# Mutating a minibinder against an Immunity protein 35 domain

The target was an Immunity protein 35 domain-containing protein from Chryseobacterium.

Target sequence: MLSENEIINVAKTYLAAIEKKVGEPLILPQELMIKKKYGIYFIYHSKKYWETKDWEEKLLGNAPFLVESKSGKIIEFGTSRGIDFYIEEYEAGRLPDMPRLSDFQ

Starting minibinder: MSELVERVYKENVDILTKIYNVAKKRLEGASKEIIDDLDSEYKIKLKQIELIYEKYKNINDEEEFKIFKREIEGAMYNFDEKAAALIDIAKALQ

Structure prediction before any mutation:
Amino acid sequence: MLSENEIINVAKTYLAAIEKKVGEPLILPQELMIKKKYGIYFIYHSKKYWETKDWEEKLLGNAPFLVESKSGKIIEFGTSRGIDFYIEEYEAGRLPDMPRLSDFQ
Amino acid sequence: MSELVERVYKENVDILTKIYNVAKKRLEGASKEIIDDLDSEYKIKLKQIELIYEKYKNINDEEEFKIFKREIEGAMYNFDEKAAALIDIAKALQ
């Protein structure tokens, strides 16, 4: 079982890979983290968008993700729904196969 | 309940349109095919959520409101990701 700090470090490492792909600084706002016994849900944004709220700076296609506490496994979701929808689907066991972290490394 | 349906509809039209406008600006100078693909997808999505709104605009039932919200979210599905993909394609061709 990973500690909260270990889970956050996994998320930061994953985000660094995304930053490299998209070519701009990103942020994991602490206030958007949703903590469960089984892991933490993260929502990320363009750092510039988060600081300015200027829609012209908004990162498109920034899917939220879960880091599972048992193994650090990352589960990436979609962008069209609120996070509560994905939490409900995950806890019900209804999520389809999603891209893994290896697809981004 | 009809006021909540209308608010959700308007919020999603606004979100869809903002994504479209951001993508359209970032695609200035892209090929006609790429721009036409974005435009077509936006028009299809906009029509889909409009039809869903018309279907549910007069409901007075919380259960139907939940169904409405799920249908709207389904219609919005992947537009953000589609727009991002088109921008990536346009960048690769420059």

All structures and outcomes described here were computed, and none was measured in an experiment.

## Helix 1 and the middle of helix 3

Trial 1 made two mutations in the binder's helix 1, I to Q at position 19 and V to F at position 22. The starting design had no reliable docked position, so neither old residue had known contacts. The variant was a poorer predicted binder. It too failed to settle on the target, leaving no contacts to explain the result.

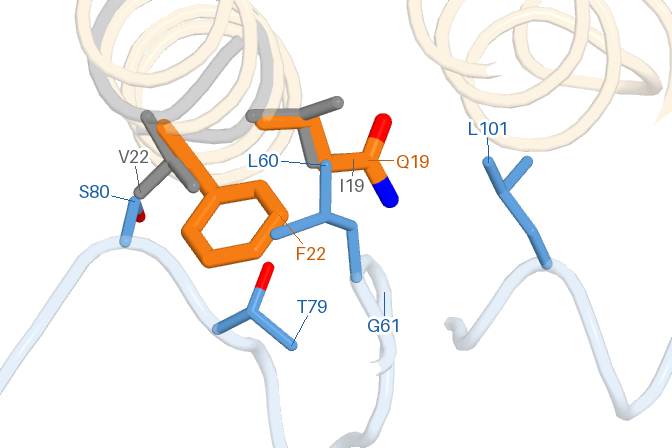
I to Q at position 19 and V to F at position 22 near target L60, G61 and T79, with the old binder laid onto the new pose, old side chains gray, new ones orange and target residues blue. The close-ups each come from a single predicted structure, whose polar contacts are dashed; the description keeps to bonds found in a majority of the models.

Trial 2 changed Y to A at position 77 and E to T at position 81, both in helix 3 and again without known contacts. The pair came out ahead in the prediction and became the working design. Binder A77 rested against target R81. Binder T81 hydrogen-bonded to target T79 through its backbone and side chain, and packed against target R100, L101 and F104. Threonine's hydroxyl and methyl groups may have suited this mixed surface, but neither mutation could be credited alone.

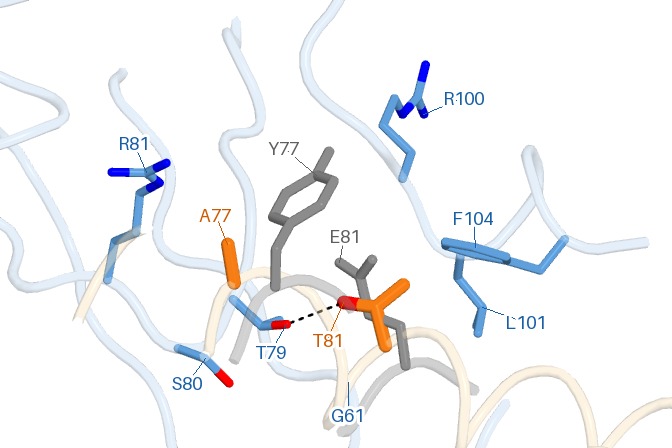
Y to A at position 77 and E to T at position 81, with target T79, R81, R100, L101 and F104.

Trial 3 reversed both mutations, with A to Y at position 77 and T to E at position 81, and added N to Q at position 78. Beside the contacts just described, binder N78 had touched target P99 and bonded to the backbone of target T79. The result was a better predicted binder, and all three mutations were carried forward.

The pose shifted. Binder Y77 lay across target S80, R81 and G82, Q78 packed on target S80, and E81 hydrogen-bonded to target T79 while touching T79 and S80. Binder D80 left target T79, and binder R70 was no longer near the like-charged target R94. This design differed from the start only by Q78, so the longer amide apparently helped establish a pose when Y77 and E81 were present.

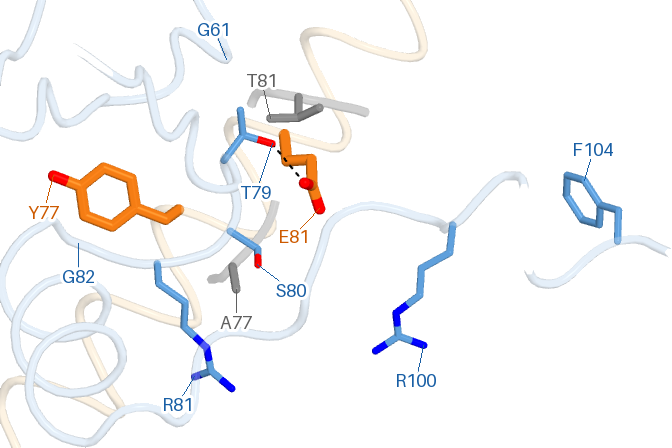
A to Y at position 77 and T to E at position 81, with target T79, S80, R81 and G82.

Trial 4 tested Y to A at position 77 alone, removing the ring that covered target S80 through G82. It came out far behind the working design in the prediction. Alanine reached only target R81, which suggested that this pose needed a broad side chain against the loop. The same mutation had been part of the gain in trial 2, but with different neighbors and another pose.

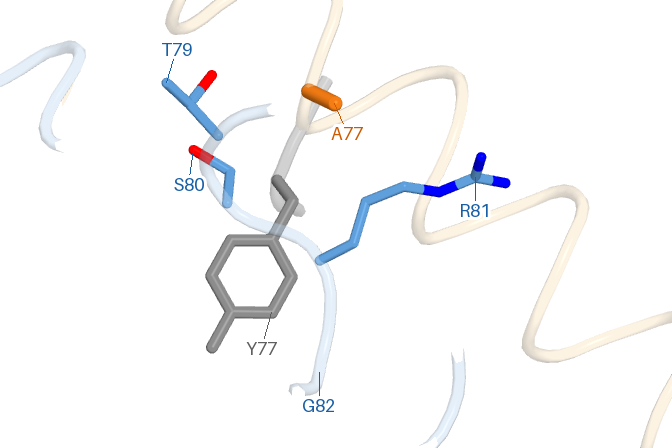
Y to A at position 77, beside target T79 through G82.

## Helix 3 along target residues 80 to 88

Trial 5 changed R to Y at position 70, where the arginine had packed on target F85 and formed a salt bridge with target E88. The variant was a better predicted binder and became the working design. Y70 packed against target D84, F85 and E88, and hydrogen-bonded to E88 and the backbone of D84, while its own backbone bonded to target R81. Binder K69 also gained a salt bridge with target D84. A ring carrying a hydroxyl probably served this helix better by combining broad packing with polar contacts.

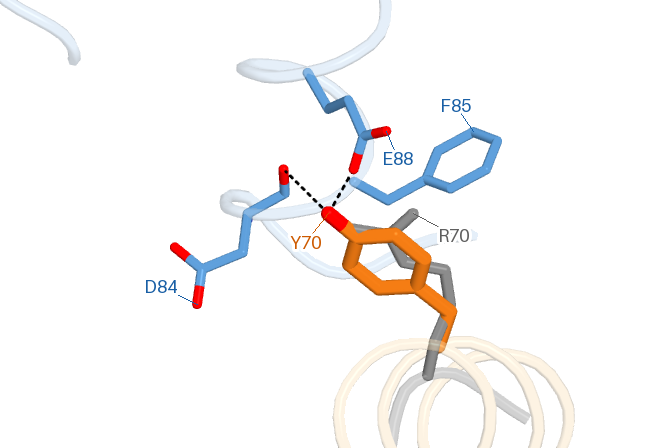
R to Y at position 70, with target D84, F85 and E88.

In trial 6, the mutation was Q to R at position 78, whose glutamine leaned on target S80. This gave a much poorer predicted binder. Arginine still touched S80 but brought a positive charge close to target R81, and binder K69 lost its salt bridge. Repulsion was the likely cause.

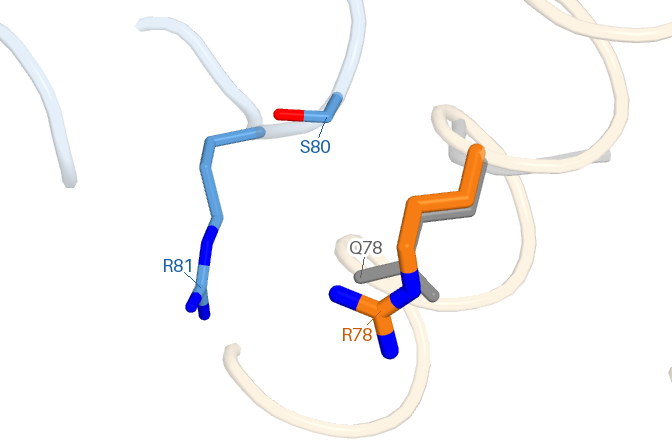
Q to R at position 78, with target S80 and R81.

## Around target W55 and L60, and the loop at R81

Trial 7 combined D to E at position 80 with A to G at position 83. Binder D80 had packed on target L60 and hydrogen-bonded to the backbone of target G61, while A83 only grazed L60. The prediction put the variant far behind. E80 kept the aspartate's contacts and added a salt bridge to target K58, but G83 made no lasting contact. Farther away, binder K69 lost its salt bridge and Y70 lost its hold on target R81 and F85. The longer acid may have displaced the helix, or glycine may have loosened it.

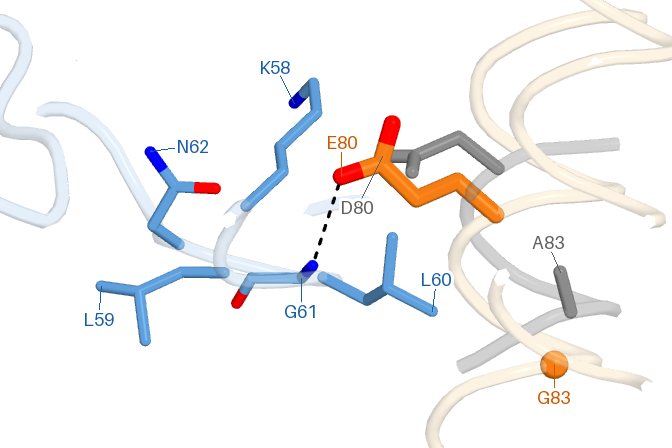
D to E at position 80 and A to G at position 83, along target K58 through N62.

Trial 8 changed V to Y at position 22, K to H at position 69 and Y to T at position 77. These residues had contacted target W55, D84 and the S80 to G82 loop, respectively. The variant was a far poorer predicted binder, with no dependable pose. Losing the ring at 77 was a plausible contributor, given trial 4, though added bulk at 22 or the weaker charge at 69 could also have mattered.

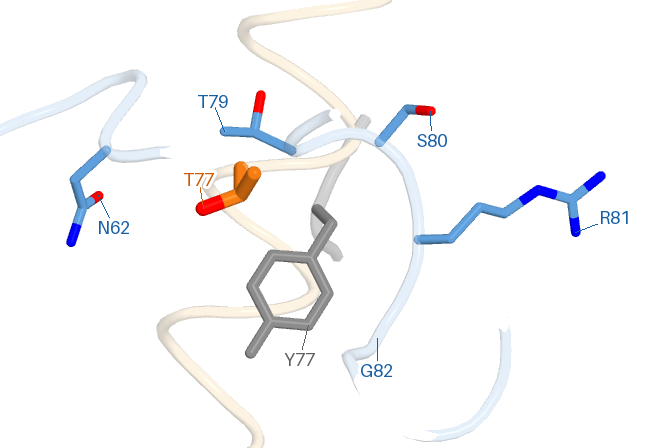
Y to T at position 77, with target S80, R81 and G82.

Trial 9 swapped K to R at position 18, where lysine lay against target W55. The prediction was essentially level, and K18 stayed. Arginine packed on the same tryptophan, so either long, positive side chain seemed able to cover the ring.

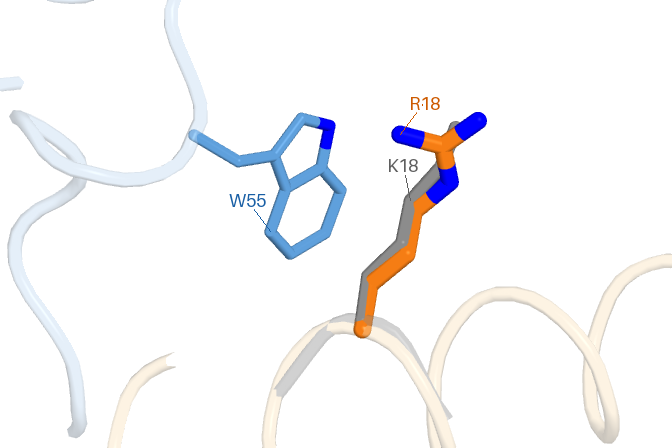
K to R at position 18, next to target W55.

Next door, trial 10 changed I to M at position 19. Isoleucine had touched both target W55 and L60. The variant came out far behind in the prediction and no longer docked convincingly. Methionine is also hydrophobic, so the compact, branched shape of isoleucine was probably what mattered.

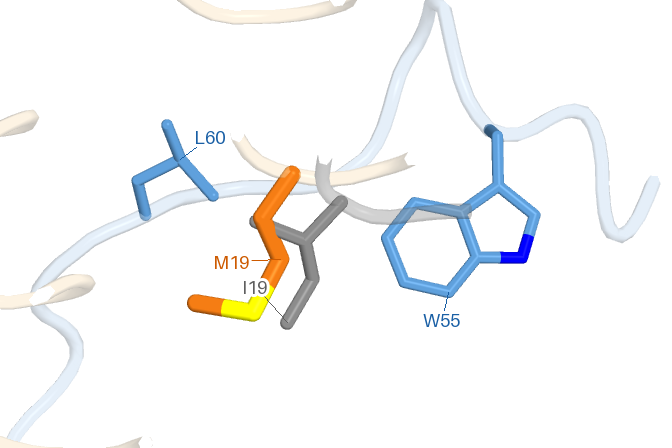
I to M at position 19, with target W55 and L60.

## Helix 3 opposite target E88 and G82

Trial 11 changed Y to E at position 70, replacing the residue that contacted target R81, D84, F85 and E88. This was a poorer predicted binder. Glutamate kept none of those bonds or packing contacts and put a negative charge near target E88. Lost packing and repulsion probably both contributed.

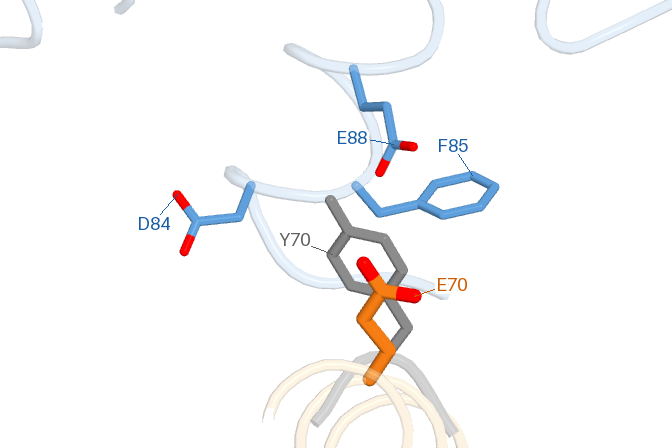
Y to E at position 70, with target D84, F85 and E88.

Trial 12 brought together K to L at position 66, E to K at position 73 and G to I at position 74. Binder K66 had formed a salt bridge with target E88, E73 had brushed target G82, and G74 had brushed target S80 and R81. The combination fell far behind in the prediction, without a reliable pose. It removed a charge pair, reversed a charge and added bulk near the loop, and these effects could not be separated.

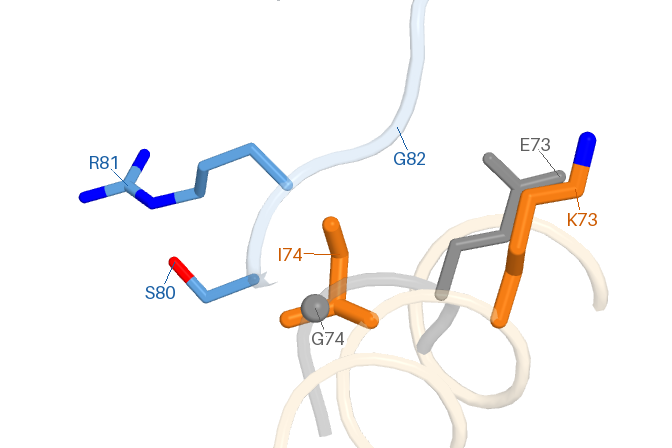
E to K at position 73 and G to I at position 74, with target S80, R81 and G82.

## Helices 1 and 3 and the target's loops

Trial 13 changed R to E at position 26, K to R at position 66 and G to R at position 74. Binder R26 had hydrogen-bonded to the backbone of target E56 and K58, K66 had paired with target E88, and G74 had lightly touched the loop. The variant was a much poorer predicted binder and had no settled position. Glutamate cannot donate hydrogen bonds as arginine does, and arginine at 74 may have crowded or repelled target R81, but no single cause was isolated.

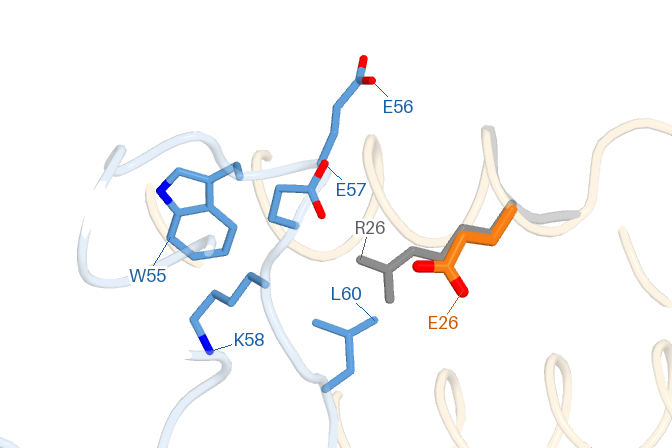
R to E at position 26 near target E56, K58 and L60, with the variant laid onto the earlier design's pose.

Trial 14 made one mutation, A to L at position 23, where alanine just reached target L60. It came out far behind in the prediction, and the pose became uncertain. There may have been too little room for leucine, whether against the target or within the binder.

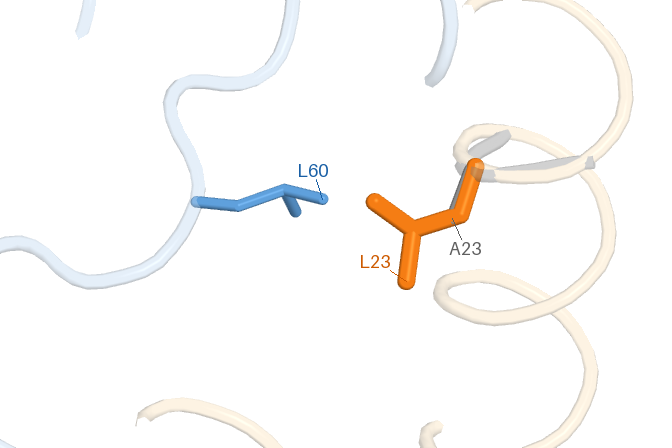
A to L at position 23 near target L60, with the variant laid onto the earlier design's pose.

Trial 15 changed G to H at position 74, the glycine skimming target S80 and R81. The result was a far poorer predicted binder. Histidine packed on both residues and hydrogen-bonded to R81, but binder K69 lost its salt bridge, and Y70 lost its bond to target R81 and its packing on target E88. The added bulk probably pushed the helix away from more valuable contacts, which would also fit trials 12 and 13.

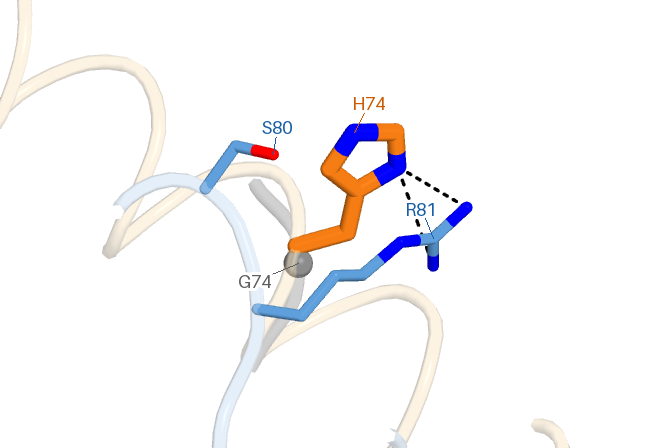
G to H at position 74, with target S80 and R81.

Trial 16 changed R to K at position 7, a helix 1 residue with no persistent target contact. The variant was about even with the working design in the prediction, and R7 stayed. Lysine also made no steady contact, as expected for a conservative swap away from the interface.

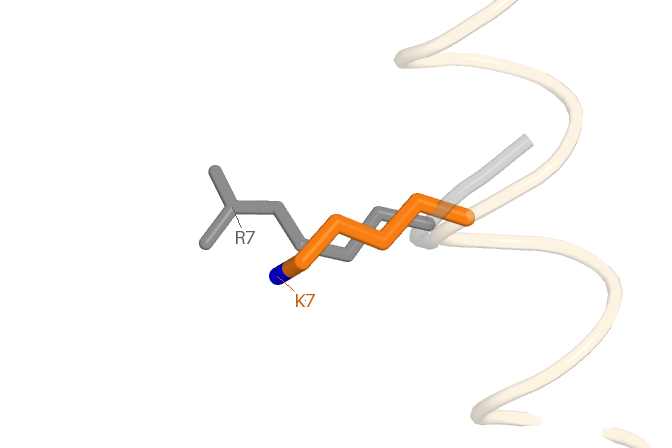
R to K at position 7, with no target residue close enough to be drawn.

## The interface as a whole

The best design was the one from trial 5. It differed from the start only by R to Y at position 70 and N to Q at position 78, yet was a far better predicted binder, with a confidently modelled interface.

Final sequence: MSELVERVYKENVDILTKIYNVAKKRLEGASKEIIDDLDSEYKIKLKQIELIYEKYKNINDEEEFKIFKYEIEGAMYQFDEKAAALIDIAKALQ

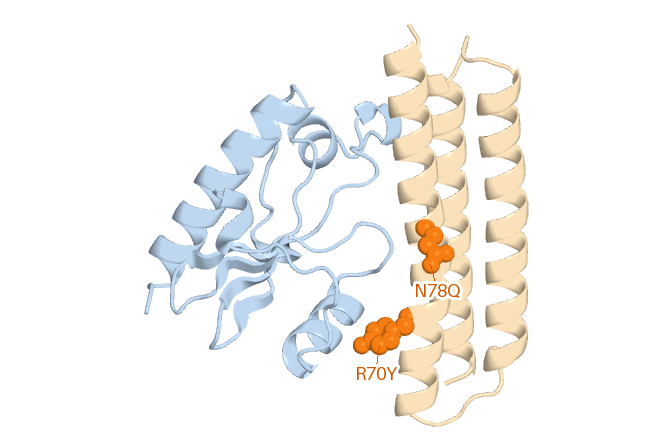
The whole final complex, with the target pale blue, the binder pale orange and the side chains that differ from the start as orange spheres.

On binder helix 3, the predictions favored tyrosine at 70 against target D84, F85 and E88, tyrosine at 77 across target S80 through G82, and neutral glutamine at 78. Binder K66 and K69 paired with target E88 and D84, D80 and E81 hydrogen-bonded to target G61 and T79, and A84 touched target L60, though none of these was tested alone.

On helix 1, they favored branched isoleucine at 19 against target W55 and L60, with lysine or arginine at 18. Binder V22 also packed on W55, K25 paired with target E56, and R26 bonded to the nearby target backbone, again without individual tests.

The predictions favored keeping binder positions 23 and 74 small, and avoiding a positive charge at 78, a negative charge at 70 or the loss of the ring at 77. A new local contact was of no predicted benefit when the contacts of binder K69 and Y70 gave way.